Interviewer: The target is an HNH domain-containing protein.

Target sequence: MPIKPEYRFFYPIDWPQLSEQIRFVRAKGACEQCGRPHGRIVLHLGDGRWWDAGAGQWRDGRGRGLRVQPSAVEIAAVIRTTKVFLATAHRNHDTSVNGDANLAAWCQRCHILHDGPEHRRRRHESRRRRRAIGDLFQGPYAPSG

Starting minibinder: QSPRLLELAQEIREKIRENLEEMLYQNDGEDDEDDLEAIEDVIGQFSELMELLLAEEMPGEPDAEEALERRRRRRQ

Here is the predicted structure of the unmutated complex.
């Protein structure tokens, strides 16, 4: 979605087209870390495991098929839903480096997991001024332990 | 065939319904047609998940013939 105004000058002028190409042409609408499909609601267990309805199997948080299927008891206890949106992320957190190798199409979960360590580092550096950023990462996902 | 699995299926469906209602509240007032399509998609995903769970419960079970018979009747 839209870049916050204070960050707009850090992105290339053609960012919307570049982001769309990464998410939908290169990644074909699937998270490049876990495979979750953009624009669909997925069933998941809150720890990264999710039901890949297109393949009829469970996958882990890195997109690999599970060796051991979750039991019906476990599914009943923890099953959740999430609508999946892909965003284009910079792997090195530098918005001025926009080569294909530095860009990734990630769902919200994989994006949050990538940003977690960087948020803690920046929070230490600017702790009094960093109140608003957390709202972007307080969606329906619980942090996976 | 399995009363325990049927109970678990109802629990799973209820949790999914609760999650969908919360998500729809967060998107209230926007794109009602997209909301209907999303609900129908989740119902399909739930049905596929239930088929997998039923297949896993039945492998090597005394009810294997019953599962095959149900599949045949479902062809109606």
């Amino acid at each position: 979605m839209p870049i916050k105004p204070e960050y707009r000058f850090f992105y290339p002028i053609d960012w919307p087209q570049l982001s769309e190409q990464i998410r939908f042409v290169r990644a074909k609408g699937a998270c490049e870390q876990c495979g979750r499909p953009h624009g669909r609601i997925v069933l998941h267990l809150g720890d990264g495991r999710w039901w890949d309805a297109g393949a009829g199997q469970w996958r882990d948080g890195r997109g690999r098929g599970l060796r051991v299927q979750p039991s019906a008891v476990e599914i009943a206890a923890v099953i959740r839903t999430t609508k999946v949106f892909l965003a284009t992320a910079h792997r090195n957190h530098d918005t001025s480096v926009n080569g294909d190798a530095n860009l990734a199409a990630w769902c919200q979960r994989c994006h949050i997991l990538h940003d977690g360590p960087e948020h803690r580092r920046r929070r230490h550096e600017s702790r009094r001024r960093r109140r608003a950023i957390g709202d972007l990462f307080q969606g329906p996902y619980a942090p996976s332990g | 065939q399995s009363p325990r699995l049927l109970e678990l299926a109802q629990e799973i469906r209820e949790k999914i319904r609760e999650n969908l209602e919360e998500m729809l509240y967060q998107n209230d007032g926007e794109d009602d047609e997209d909301d209907l399509e999303a609900i129908e998609d989740v119902i399909g995903q739930f049905s596929e998940l239930m088929e997998l769970l039923l297949a896993e419960e039945m492998p090597g079970e005394p009810d294997a013939e019953e599962a095959l018979e149900r599949r045949r009747r479902r062809r109606q």

Designer: Every structure and effect on binding here comes from computation rather than experiment.

Interviewer: Tell me whether E48→L/L49→Y in the binder affects binding.

Designer: It seems to: predicted binding weakens sharply. Binder L49 nestles against target W51, W58 and I75, while E48 only grazes the surface. The variant has no reliable placement, perhaps because tyrosine crowds that hydrophobic patch.

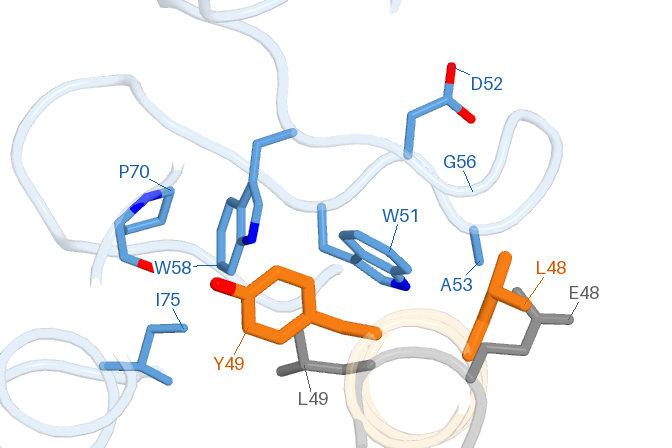
E48→L/L49→Y overlaid on the earlier pose near target W51, W58 and I75, with old side chains gray, new ones orange and target residues blue. These views use one predicted model apiece and draw its polar contacts as dashes; the discussion ignores those that don't recur across predictions.

Interviewer: With K15→L/Q45→L, would the binder hold on more firmly?

Designer: No, far less firmly in the prediction, with no settled position. Binder K15 and Q45 hydrogen-bond to the backbone of target A77 and I41, respectively. Leucine side chains can make neither bond.

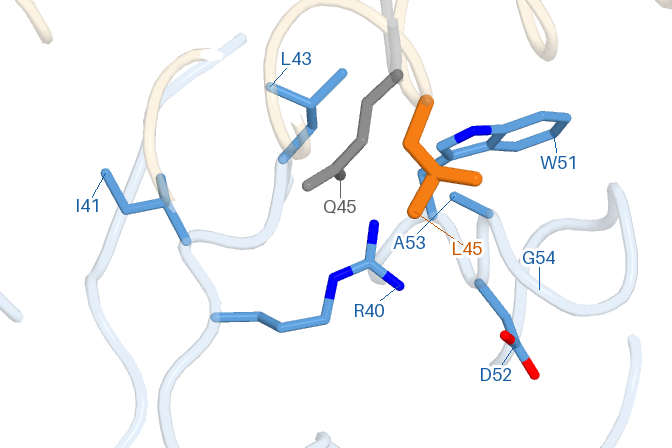
Q45→L overlaid near target I41, L43 and A53.

Interviewer: Say whether L5→D/N19→F/E48→S raises binding.

Designer: It doesn't; modelled binding drops steeply and the docking becomes uncertain. Binder L5 and E48 are peripheral, but N19 hydrogen-bonds to the backbone of target T81, which phenylalanine's ring cannot do.

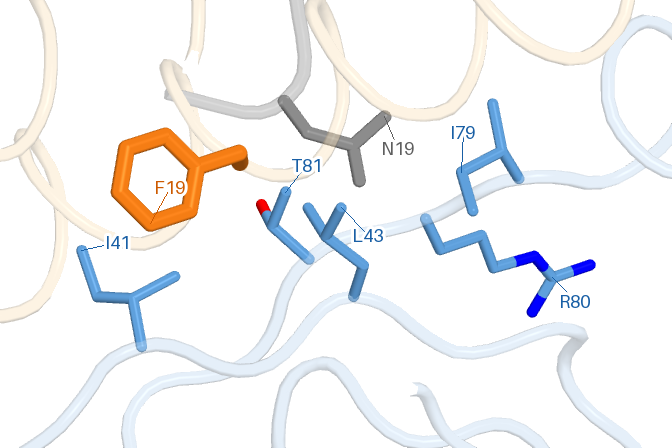
N19→F overlaid near target R80 and T81.

Interviewer: Is L49→Y/E56→Q neutral for binding?

Designer: No, it's predicted to be detrimental, leaving no dependable pose. Binder E56 has no lasting contact to lose, so suspicion again falls on tyrosine beside the target's tryptophans.

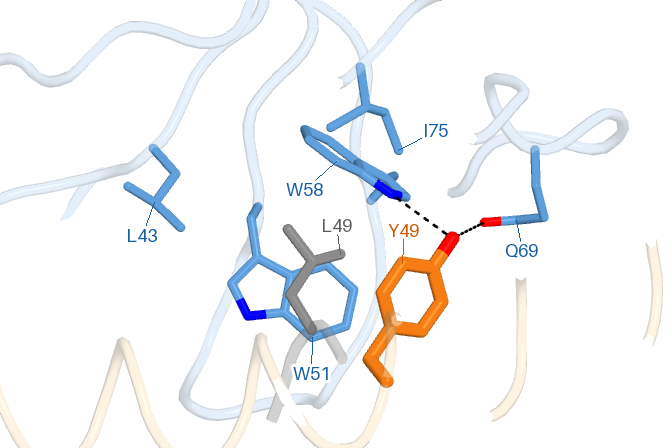
L49→Y beside target W51, W58 and I75.

Interviewer: What's the binding outcome of N19→Q/Q45→T?

Designer: A large predicted reduction, with the placement unresolved. Both original amides bond to target backbone. Glutamine preserves that chemistry at binder position 19, whereas threonine may be too short at 45.

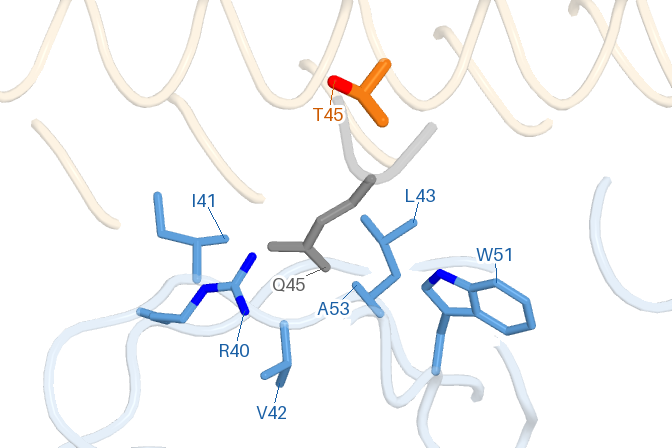
Q45→T overlaid near target I41, L43 and A53.

Interviewer: Briefly, what is the expected effect of I16→M/V42→G?

Designer: It's expected to diminish binding greatly. Binder I16 rests against target L43, I79 and T81, and binder V42 against target I41. No clear arrangement emerges; glycine removes a side chain and may loosen the second helix.

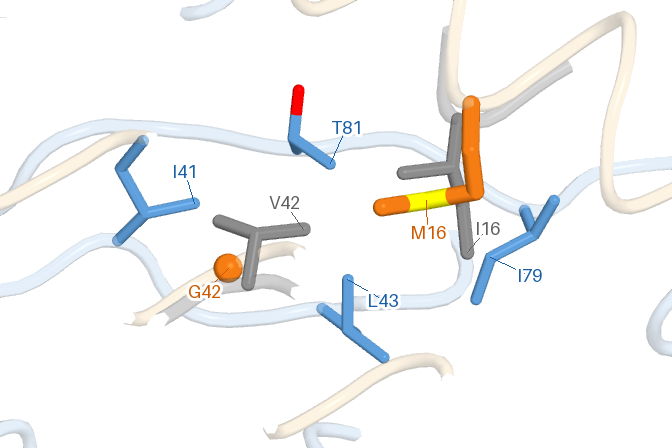
I16→M/V42→G beside target I41, L43, I79 and T81.

Interviewer: Does E40→R/E56→Q affect binding?

Designer: It seems to: predicted binding improves, making this the running best. Binder position 40 has no persistent contact before or after, and Q56 only begins to brush target Q69. The contacts explain little, though making this acidic binder less negative might help.

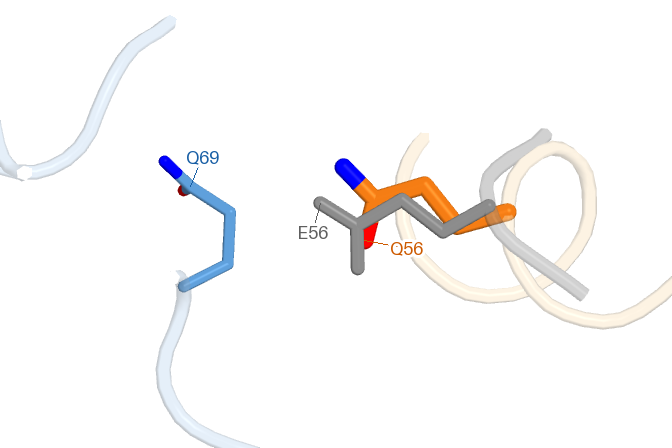
E56→Q beside target Q69.

Interviewer: Would adding L20→N/D41→R/Q45→S give a firmer hold?

Designer: No, a much weaker predicted hold, without a trustworthy pose. Binder D41 forms a salt bridge with target R40, which arginine would probably repel. The other substitutions endanger hydrophobic packing and a backbone hydrogen bond at target I41.

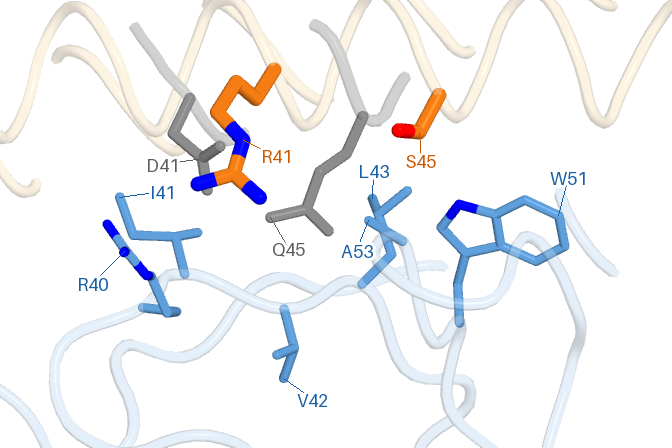
D41→R/Q45→S beside target R40 and I41.

Interviewer: Say whether K15→W/Q45→V raises binding.

Designer: It doesn't; computed binding falls markedly, and the binder's position is unclear. Valine cannot reproduce glutamine's backbone bond, and tryptophan may fit poorly where lysine lies along target A76, A77 and I79.

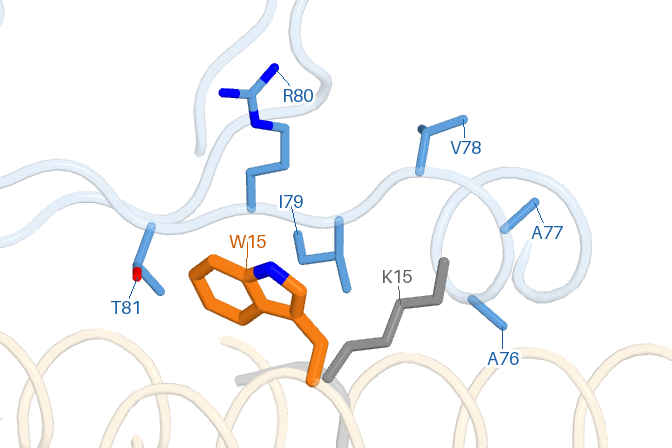
K15→W overlaid near target A76, A77 and I79.

Interviewer: Is D35→S/E48→D a neutral change?

Designer: No, it's strongly detrimental in the prediction, and the binder docks differently. Binder position 35 trades a salt bridge with target K83 for contact with F85. Binder position 48 goes from skimming target A53 to skimming G46 and D47. The lost charge pair may matter.

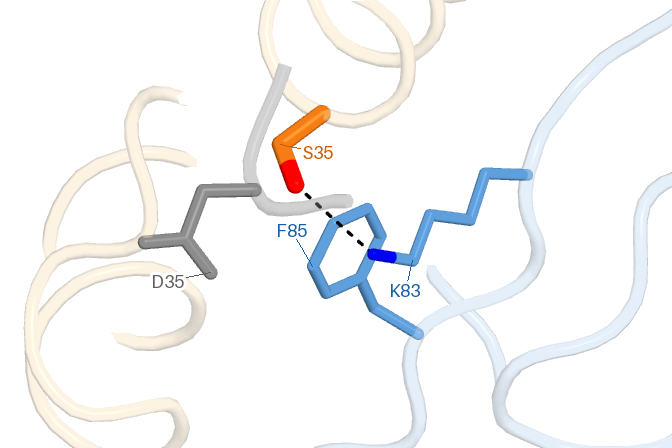
D35→S near target K83 and F85, with the old binder overlaid on the new pose.

Interviewer: What's the outcome of A38→G/L49→N?

Designer: A steep reduction in modelled binding, with no convincing placement. Binder A38 meets target I41, and binder L49 meets target W51 and W58. Glycine and polar asparagine probably cover those hydrophobic surfaces poorly.

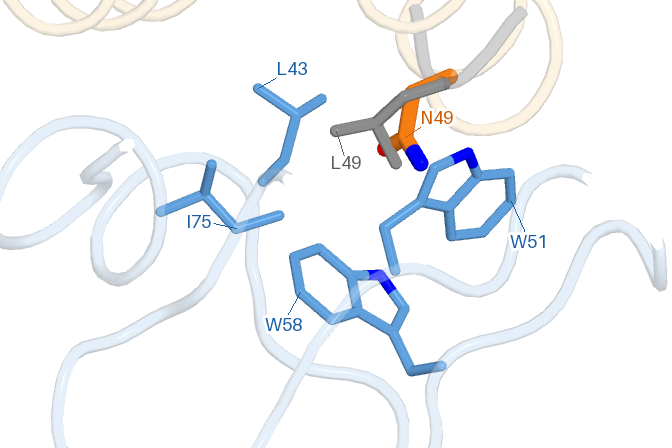
L49→N overlaid near target W51 and W58.

Interviewer: What should I expect from K15→L/M23→R/I39→T?

Designer: Expect greatly diminished binding and an undetermined pose. Leucine forfeits lysine's bond to target A77. Binder M23 leans on target I41, which binder I39 also grazes, so charged and polar replacements may be unwelcome there.

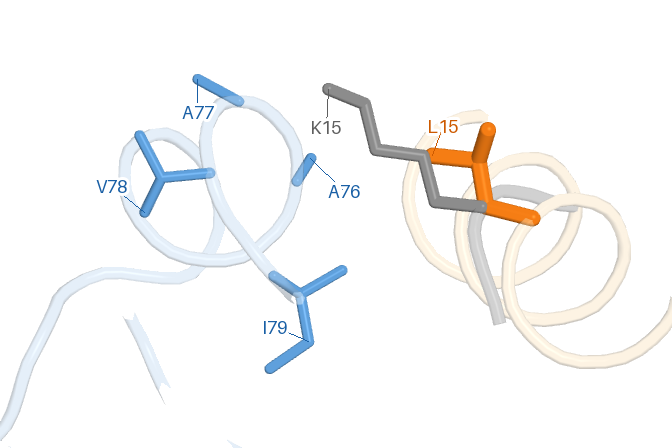
K15→L beside target A76, A77 and I79.

Interviewer: Tell me whether N19→L/L49→F affects binding.

Designer: It seems to: predicted binding weakens severely, leaving the docking in doubt. Leucine lacks the amide that bonds to target T81. Phenylalanine stays hydrophobic, but its shape may not suit target W51 and W58.

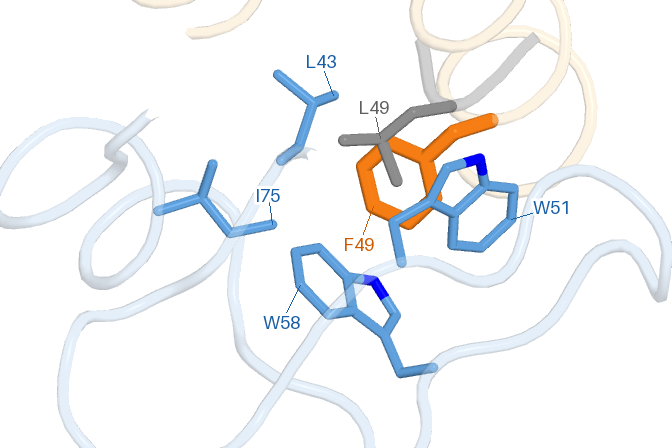
L49→F beside target W51 and W58.

Interviewer: Would N19→R/V42→M tighten the grip?

Designer: No, the modelled grip is far looser, with no well-defined pose. The substitutions replace the amide bonded to target T81 and the compact valine against target I41 and L43. Either longer side chain could crowd the interface.

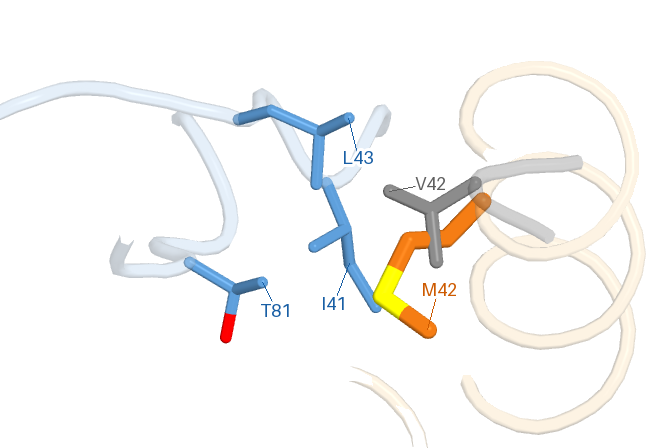
V42→M beside target I41, L43 and T81.

Interviewer: Does N19→Q/A38→M/L52→F raise binding?

Designer: It does in the prediction, and becomes the running best. Binder Q19 keeps the bond to target T81's backbone and adds bonds to its side chain and to I79's backbone, plausibly through longer reach. Binder M38 touches target K83 as well as I41, and binder F52 touches target Q69 as well as W51.

The pose shifts, bringing binder I16 against target I79 and binder M23 against target T81. Binder D35 loses its salt bridge, and V42 leaves target L43. No substitution earns sole credit, especially as N19→Q fared badly alongside Q45→T.

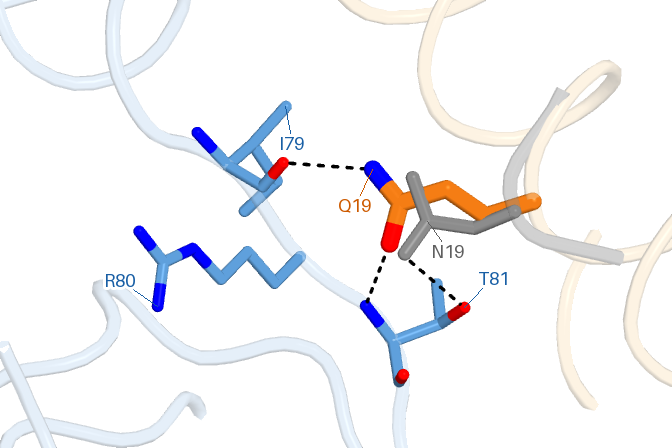
N19→Q beside target I79, R80 and T81.

Interviewer: On that running best, is K15→L/Q45→F/L49→H neutral?

Designer: No, it's predicted to be highly detrimental, and the binder cannot be placed reliably. It gives up the side chains bonded to target backbone at A76, A77 and I41, and histidine probably suits the tryptophan patch less than leucine.

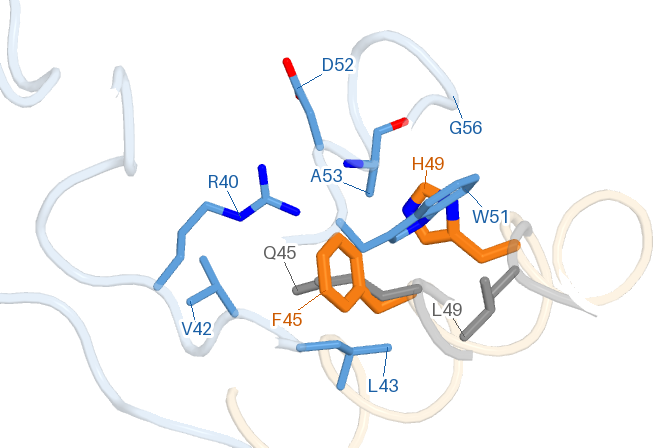
Q45→F/L49→H overlaid near target L43, W51 and A53.

Interviewer: What's the binding outcome of Q45→I/E48→S/A55→V?

Designer: A predicted reduction. Binder I45 sits against target I41, L43 and A53 without the backbone bond. Binder S48 gains a hydrogen bond to target W51, while position 55 stays uninvolved. Binder L49 gains target L43, but binder M23 and M38 leave target T81 and K83. Apparently the gains don't repay the losses.

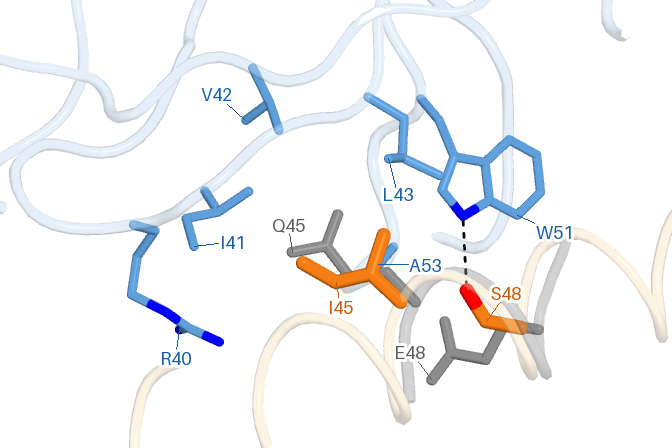
Q45→I/E48→S beside target I41, L43, W51 and A53.

Interviewer: What is the expected effect of E11→T/D41→Q?

Designer: It's expected to diminish binding substantially. Binder T11 meets target A76 more fully than glutamate does, but binder Q41 merely touches target R40 instead of forming a salt bridge. That loss is the likelier cause.

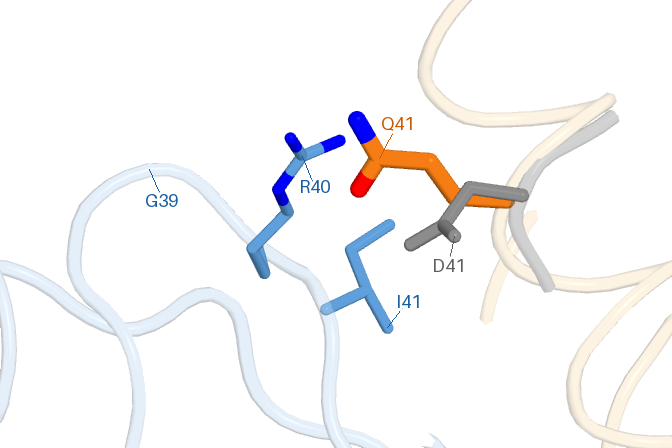
D41→Q beside target G39, R40 and I41.

Interviewer: Which design is best overall?

Designer: The one carrying N19→Q/A38→M/E40→R/L52→F/E56→Q. It is predicted to bind far better than the start, with a confidently modelled interface.

Final sequence: QSPRLLELAQEIREKIREQLEEMLYQNDGEDDEDDLEMIRDVIGQFSELMEFLLAQEMPGEPDAEEALERRRRRRQ

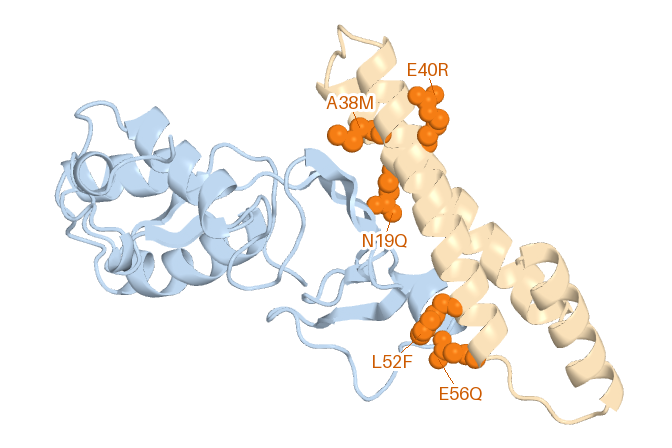
The final complex, with the target pale blue, the binder pale orange and substituted side chains as orange spheres.

Interviewer: What does this target want from a binder?

Designer: The predictions favor hydrophobic packing held in register by polar anchors. Binder L8, I12, I16 and L53 cover the target surface from A72 to T81, while binder L20, M23, M38 and V42 surround target I41. Leucine at binder position 49 suits target W51, W58 and I75, with room for phenylalanine at 52.

The favored binder anchors are lysine at 15 and glutamines at 19 and 45, all bonding to target backbone, plus aspartate at 41 opposite target R40. Every round replacing binder K15, D41, Q45 or L49 fares worse, though always with accompanying substitutions. The predictions therefore argue against trading those polar anchors for hydrophobic bulk, removing the charge at 41, putting aromatic or polar residues at 49, or introducing glycine into the second helix's contact face.